# A nanobody against a radical SAM core domain

The target is the radical SAM core domain of tRNA-2-methylthio-N(6)-dimethylallyladenosine synthase from Deinococcus radiodurans.

Target sequence: PSGKLQAHLTIMRGCDHHCTYCIVPTTRGPQVSRHPDDILRELDMQLAAGVREVTLLGQNVNAYGVDQGAKLKGYPSFADLLRMVGASGIERVKFTTSHPMNFTEDVAAAIGETPAICEFVHLPVQSGSDRVLRRMAREYNREKYLTHIAQIKKHIPDVVLATDIIVGFPGETEEDFQDTLSLYDEVGYDSAYMFIYSPRPGTPSYKHFQDLPRELKTERLQRLIARQKDWSAR

Starting nanobody, numbered sequentially along its chain: ELQLVESGGGLVQAGGSLTVSCAASGFIIRFYFLHWSRQAPGKERELVATIENDGSINYADTVKGRFTISRDNAKNTLYLQMNSLKPEDTAMYYCARSYSPDSDVDYWGQGTQVTVSG

Backbone model:
Amino acid sequence: PSGKLQAHLTIMRGCDHHCTYCIVPTTRGPQVSRHPDDILRELDMQLAAGVREVTLLGQNVNAYGVDQGAKLKGYPSFADLLRMVGASGIERVKFTTSHPMNFTEDVAAAIGETPAICEFVHLPVQSGSDRVLRRMAREYNREKYLTHIAQIKKHIPDVVLATDIIVGFPGETEEDFQDTLSLYDEVGYDSAYMFIYSPRPGTPSYKHFQDLPRELKTERLQRLIARQKDWSAR
Amino acid sequence: ELQLVESGGGLVQAGGSLTVSCAASGFIIRFYFLHWSRQAPGKERELVATIENDGSINYADTVKGRFTISRDNAKNTLYLQMNSLKPEDTAMYYCARSYSPDSDVDYWGQGTQVTVSG
């Protein structure tokens, strides 16, 4: 063995979501799922080399097997891929970054029923406001997001939940920001990665929306950080 | 190239035994659910036995106690040992793979004929 106990396992590249703040579709192209036999062959080699932990990589791993809206013939769902990898003899399986639209109840079930899969779910919400989510082109609303959270907690009672939040997205009002704070309180995340919106050339939000004053965005970030500290102290 | 090639079929007298095998190439069988199914003339294809990636085994009621599914991961080969054969077992036998018990079969072999006389 190489002495390497942890390895990465790429399962797809690119992304089919067109969030208005994201450069990935421009720089990485549309989603391409890796063939399951290639994935499993690489995993087999990693196991033979003594790897005990694998992290599944891709810009949106939950969408595996559904490229440009089409279910790929002869490919497993992401949930089935998780079950196959988890049954391989690997001790721990991790994955990161999931678009809420693609996090199905079957994925939650696969995580909960497969001991090797880490019971950590990172589910970026970005905003608690339906209005801001529409401007972001996130393809879900607050209600649908909360439904996914409920499904996750149902199947994975001890889940560690994390999210991403963008503060100060163009057009965000105080009411919109309050919706984000209330969603944070309702879900009860274990952690959150918090970002101030930054205009990026090449994104739709840069082209079409007027940026908010920096001071306002910073003030909102500080309020969100304070709310997270209050939650963690509970 | 992905292939499933069945062999070992033939003519056998009622009460006899026969082993059919399925050689797999292009993929590693231990990661998959593997199945034997059969189809008699004029009938629908029926599931006979499954061995899951974790080693769990299931049989159709019609073959329980008489048939044994097994695999040799080192040879990448699936087996079906058939004992106490009956004329009703006459069929084309197919091996197949899938990703889960609820998923459709994603690849079928060509089949091997088993004929039970008498």

All structures and binding effects described here are computed predictions, not experimental measurements.

## 1. F31N+R97K+Y99V

The candidate F31N+R97K+Y99V reduces predicted binding, so the starting design remains the incumbent. In CDR1, Phe31 lies against target Leu40, Asp44 and Ser88; asparagine keeps only Leu40 and adds a hydrogen bond to target Asp37. In CDR3, lysine fails to reproduce Arg97's salt bridge to that aspartate. Binder Tyr99 covers the target's Gly74–Pro76 loop and helical Asp80 and Met84, whereas valine reaches only Pro76. Neighbouring CDR1 contacts also shift, and no single replacement can be blamed.

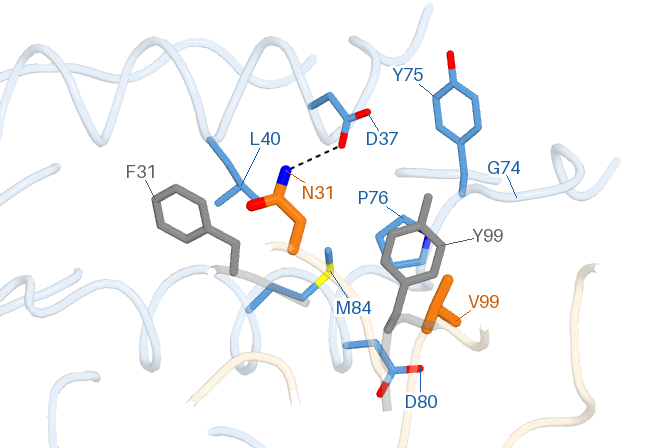
Y99V and F31N near target Asp37, Leu40, Pro76 and Met84, with old side chains gray, new ones orange and target residues blue. Here and below, any dashes link polar atoms that lie close in one sampled model; the description keeps to bonds found in a majority of the models.

## 2. S100N

With S100N in CDR3, predicted binding is essentially unchanged. Both serine and asparagine hydrogen-bond to target Asp80, and the amide's extra packing there brings no evident benefit. The incumbent keeps Ser100.

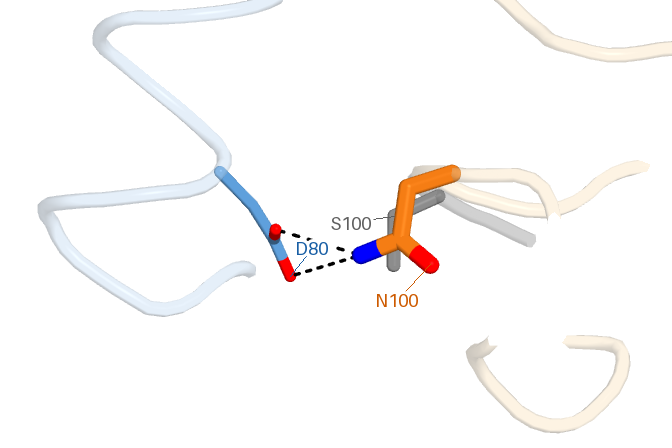
S100N beside target Asp80.

## 3. F31K

F31K sharply reduces predicted binding and is discarded. The candidate cannot be placed reliably on the target, so its contacts are unknown. The original ring rests on the target helix at Leu40 and Asp44, and a flexible, charged lysine is probably a poor substitute for that broad nonpolar face, even with an aspartate nearby.

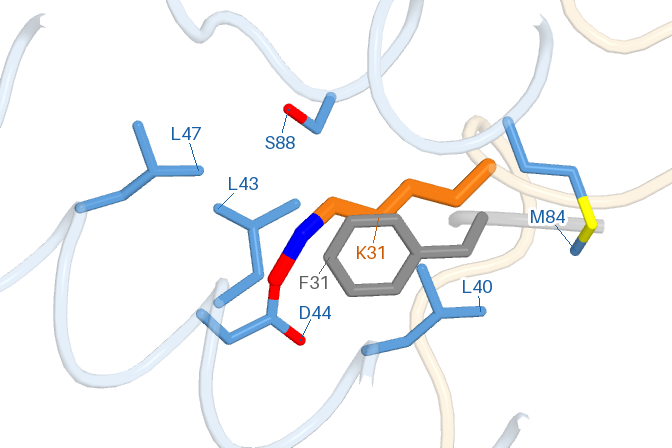
F31K with target Leu40, Leu43, Asp44, Leu47, Met84 and Ser88.

## 4. G26E+R30K+D106G

Predicted binding is about the same after G26E+R30K+D106G, and the incumbent stands. In CDR1, position 26 hydrogen-bonds to target Arg41 through its backbone, which glutamate can also do. Binder Lys30 preserves arginine's salt bridge to target Asp44 but loses its hydrogen bond to the backbone of target Ser88. In CDR3, glycine removes Asp106's glancing contact with target Gly74. The surviving salt bridge may explain the tolerance, although opposing effects could also cancel.

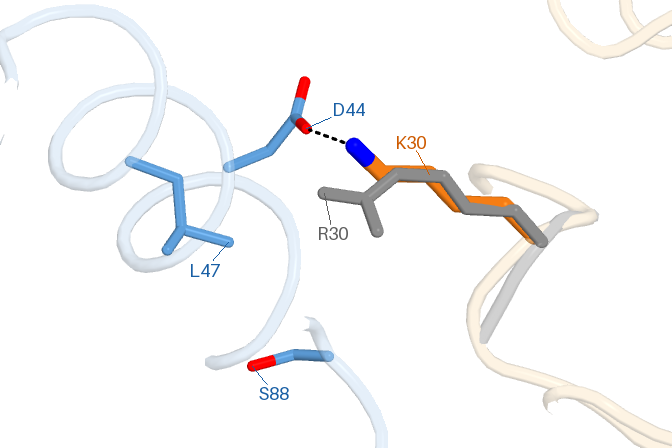
R30K with target Asp44, Leu47 and Ser88.

## 5. F31K+Y32R+Y99R

For F31K+Y32R+Y99R, predicted binding is greatly reduced, and no dependable model of the complex emerges. Positive charges replace three of the binder's interface rings, including CDR1 Tyr32, which hydrogen-bonds to target Asp37 and leans on target Leu40 and Met84. Since F31K alone causes a large loss, this rejected candidate says little about either arginine.

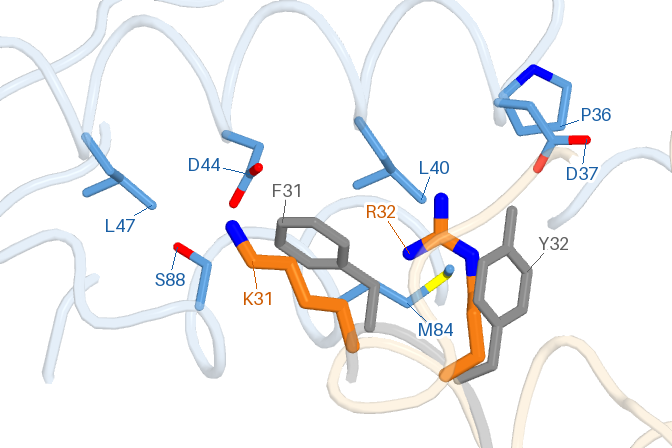
F31K and Y32R laid onto the incumbent's pose, near target Asp37, Leu40, Asp44 and Met84.

## 6. F27H+R97H+Y99V

F27H+R97H+Y99V reduces predicted binding severely and is dropped. Its position on the target is uncertain. In the incumbent, CDR1 Phe27 only grazes target Asp37, while Arg97 forms a salt bridge with it. A mostly neutral histidine is unlikely to sustain that bridge, and valine offers much less surface than binder Tyr99, but the three effects cannot be separated.

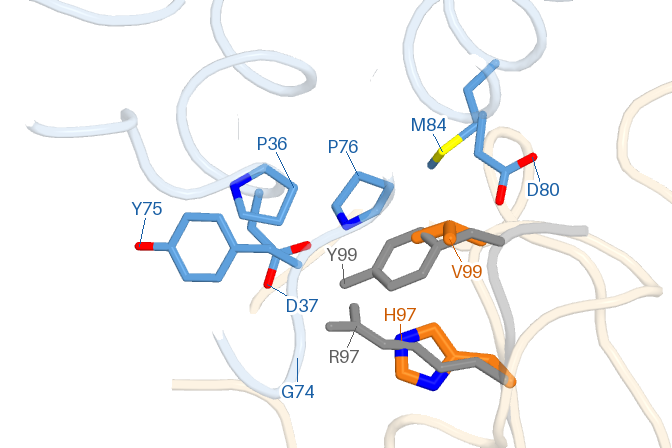
Y99V and R97H overlaid on the incumbent's pose, with target Asp37, Gly74–Pro76, Asp80 and Met84.

## 7. Y99L

Y99L reduces predicted binding. Leucine still meets the target's Gly74–Pro76 loop, but loses tyrosine's hydrogen bond to the Gly74 backbone and its contacts with target Asp80 and Met84. Hydrophobicity alone seems insufficient where the original ring spans loop and helix. Tyrosine stays.

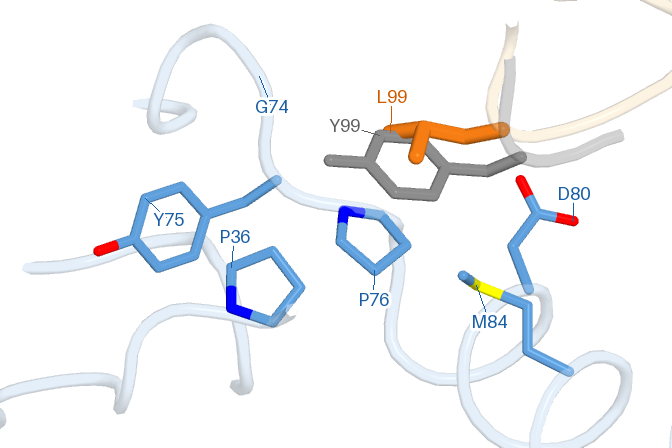
Y99L with target Gly74–Pro76, Asp80 and Met84.

## 8. D106P

D106P leaves predicted binding practically unchanged and is not adopted. The CDR3 aspartate merely brushes target Gly74, and proline makes no lasting contact, which suggests that this side chain contributes little.

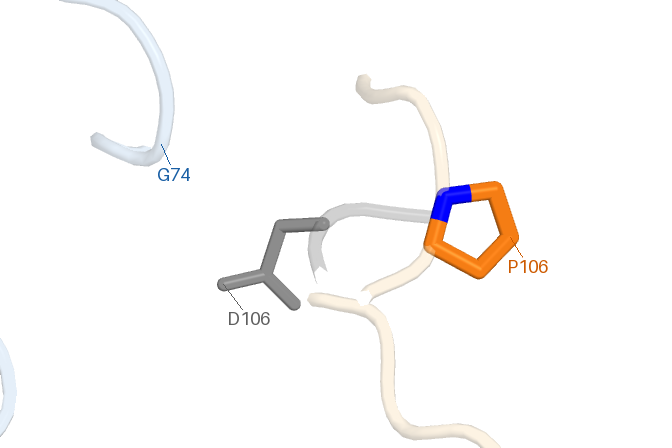
D106P near target Gly74.

## 9. D54T

With D54T in CDR2, predicted binding is improved, and this candidate becomes the incumbent. Aspartate has no persistent target contact, and threonine only just reaches target Ala87, too little to explain the gain. Removing a negative charge near a largely acidic site may help.

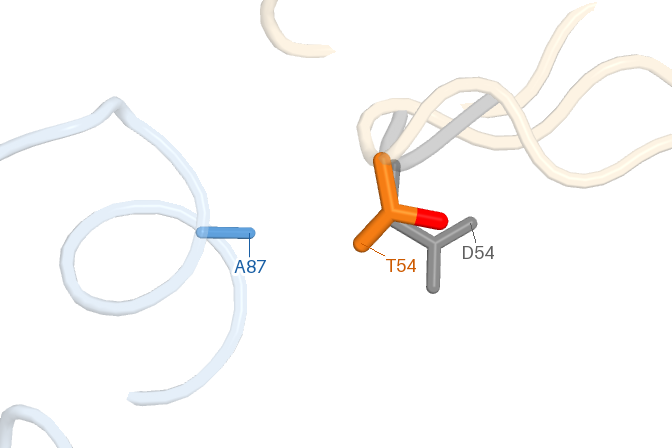
D54T near target Ala87.

## 10. Y99I

Y99I, made on the D54T incumbent, reduces predicted binding and is set aside. Isoleucine contacts target Pro76 and Asp80 but gives up Gly74, Tyr75 and Met84, along with the hydrogen bond. Like leucine, it apparently cannot cover the area served by a flat ring.

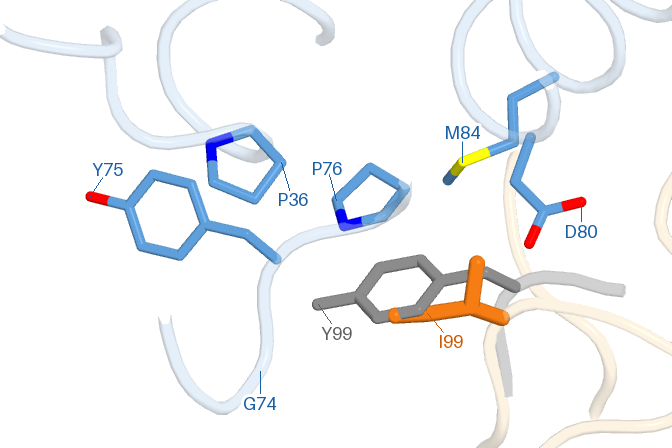
Y99I with target Gly74–Pro76, Asp80 and Met84.

## 11. L34M

The replacement L34M makes no appreciable difference to predicted binding. Neither leucine nor methionine at this CDR1 position engages the target steadily, and the incumbent is retained.

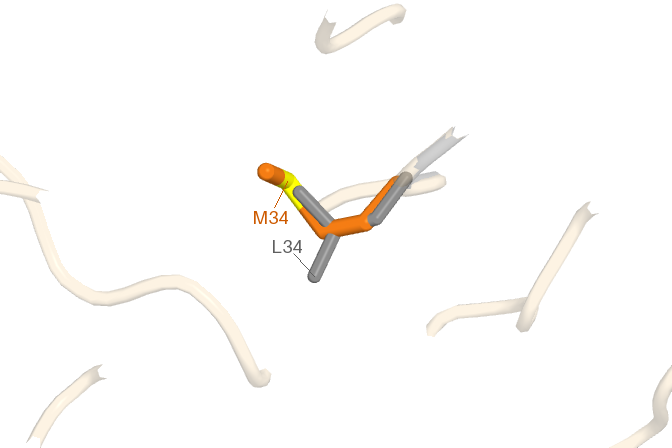
L34M, with no target residue close enough to show.

## 12. N53D

After N53D in CDR2, predicted binding is reduced, so asparagine stays. Both side chains skim target Met84 and Ala87, leaving the loss unexplained by contacts. One possibility is that a carboxylate is poorly solvated beside these nonpolar residues.

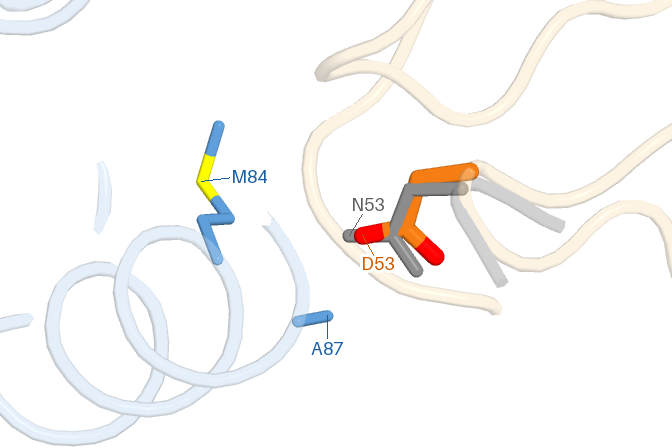
N53D beside target Met84 and Ala87.

## 13. N53R

N53R reduces predicted binding and is not kept. Arginine presses more closely on target Met84 than asparagine does, while the faint contact with target Ala87 disappears. Since charges of both signs fare worse, this position may prefer a neutral side chain.

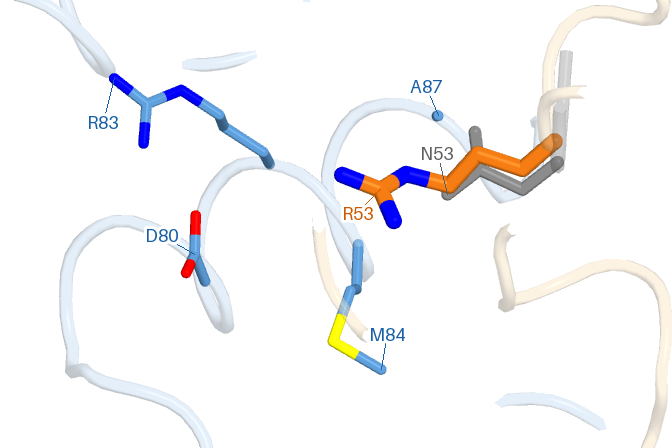
N53R with target Asp80, Arg83, Met84 and Ala87.

## 14. Y99H

Y99H leaves predicted binding roughly unchanged, and the incumbent holds. Histidine loses the contact with target Asp80 but preserves the hydrogen bond to the Gly74 backbone and the packing across Gly74–Pro76 and Met84. Set against leucine and isoleucine, this suggests that a planar ring matters.

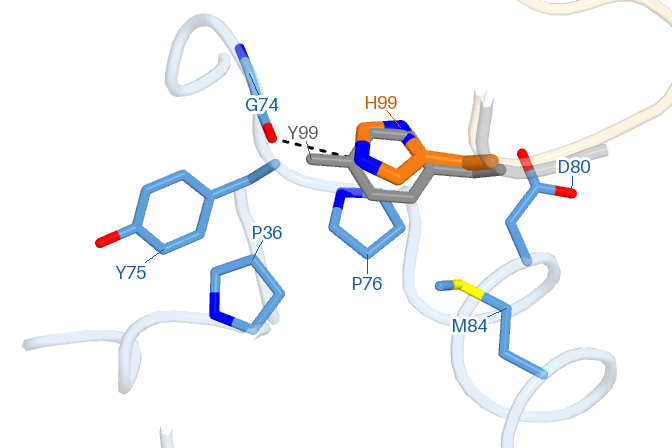
Y99H with target Gly74–Pro76, Asp80 and Met84.

## 15. S100K

With S100K, predicted binding stays about level. Lysine exchanges serine's hydrogen bond to target Asp80 for a salt bridge and added packing. The cost of desolvating and ordering a long charged side chain may offset these contacts. Serine remains.

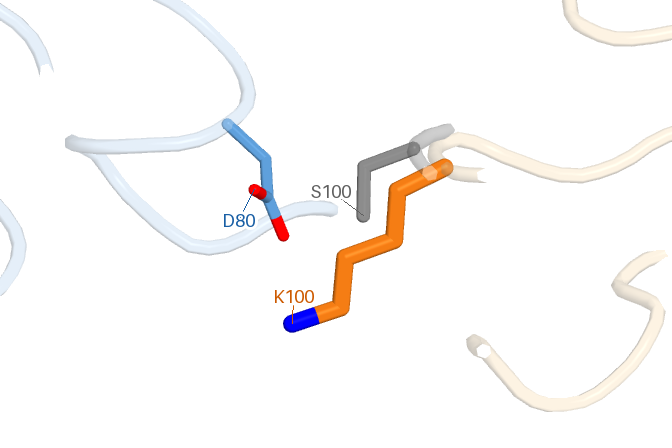
S100K beside target Asp80.

## 16. Y99F

Y99F improves predicted binding and joins D54T in the incumbent. Phenylalanine keeps the ring against target Gly74–Pro76 and Met84, though it lacks the Gly74 hydrogen bond and, in this model, the contact with target Asp80. The hydrogen bond therefore appears dispensable; perhaps it does not repay the cost of taking tyrosine's hydroxyl out of water.

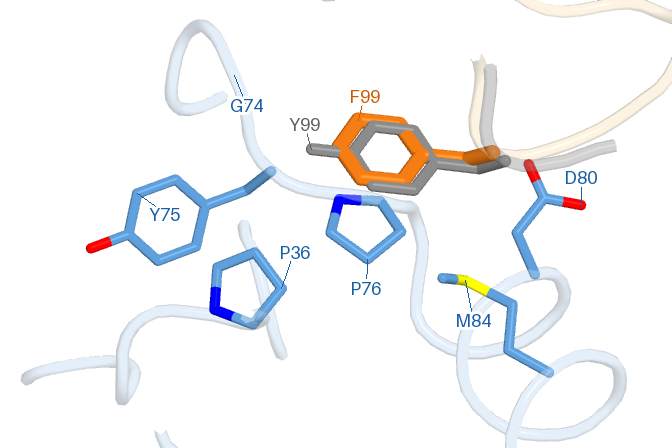
Y99F with target Gly74–Pro76, Asp80 and Met84.

## 17. L34M+P101S+D102T

Together, L34M+P101S+D102T improve predicted binding, and all three are carried forward. None of these positions makes steady target contact before or after, although binder Phe27 now settles against target Asp37. L34M alone has little effect on an earlier incumbent, so the gain may involve the two CDR3 replacements or the combination. An indirect change in loop shape is plausible, but the contacts do not establish a cause.

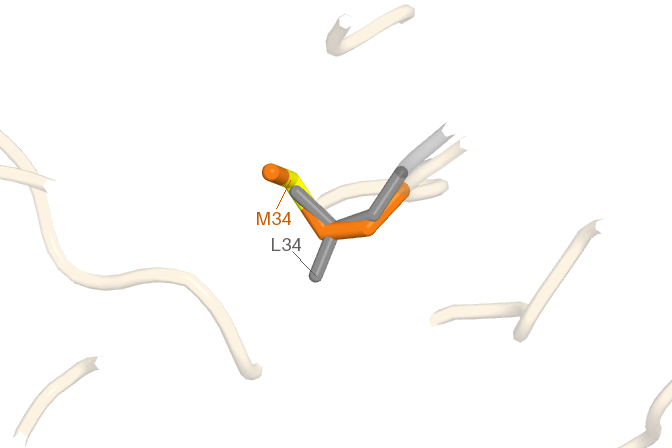
L34M in this candidate, with no target residue near enough to draw.

## The resulting design

The best design carries L34M+D54T+Y99F+P101S+D102T. Its predicted binding is greatly improved over the start, and its interface is modelled with confidence.

Final sequence: ELQLVESGGGLVQAGGSLTVSCAASGFIIRFYFMHWSRQAPGKERELVATIENTGSINYADTVKGRFTISRDNAKNTLYLQMNSLKPEDTAMYYCARSFSSTSDVDYWGQGTQVTVSG

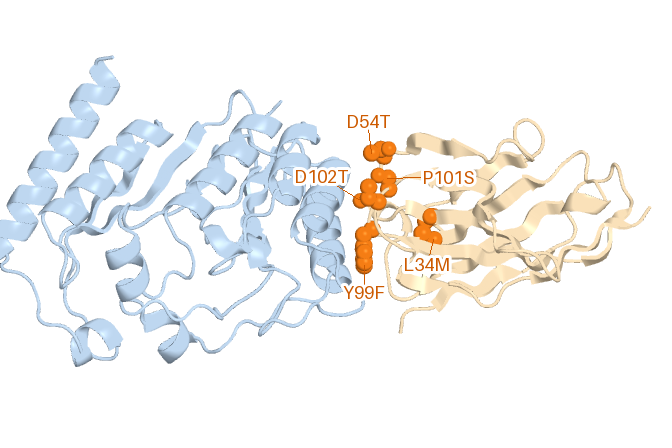
The final complex, with the target pale blue, the binder pale orange and side chains that differ from the start as orange spheres.

## What this target wants from a binder

The predictions favor aromatic rings on the target's nonpolar patch, with polar partners for the surrounding aspartates. Binder Phe31 covers target Leu40, Leu43, Asp44 and Ser88, while binder Tyr32 contacts target Leu40 and Met84 and hydrogen-bonds to Asp37. Binder position 99 is best served by a ring spanning the target's Gly74–Pro76 loop and Met84: phenylalanine leads, followed by tyrosine and histidine.

Around these rings, binder Arg97 pairs with target Asp37, though it is never varied alone. Binder Arg30 pairs with target Asp44, a role lysine also appears able to fill. At binder position 100, serine, asparagine and lysine partner target Asp80 about equally well. In CDR2, the models favor neutral Asn53 and Thr54.

The predictions argue against lysine at binder position 31, branched aliphatic side chains at 99, and aspartate or arginine at 53. Although the site is acidic, no candidate that introduces an extra lysine or arginine improves predicted binding.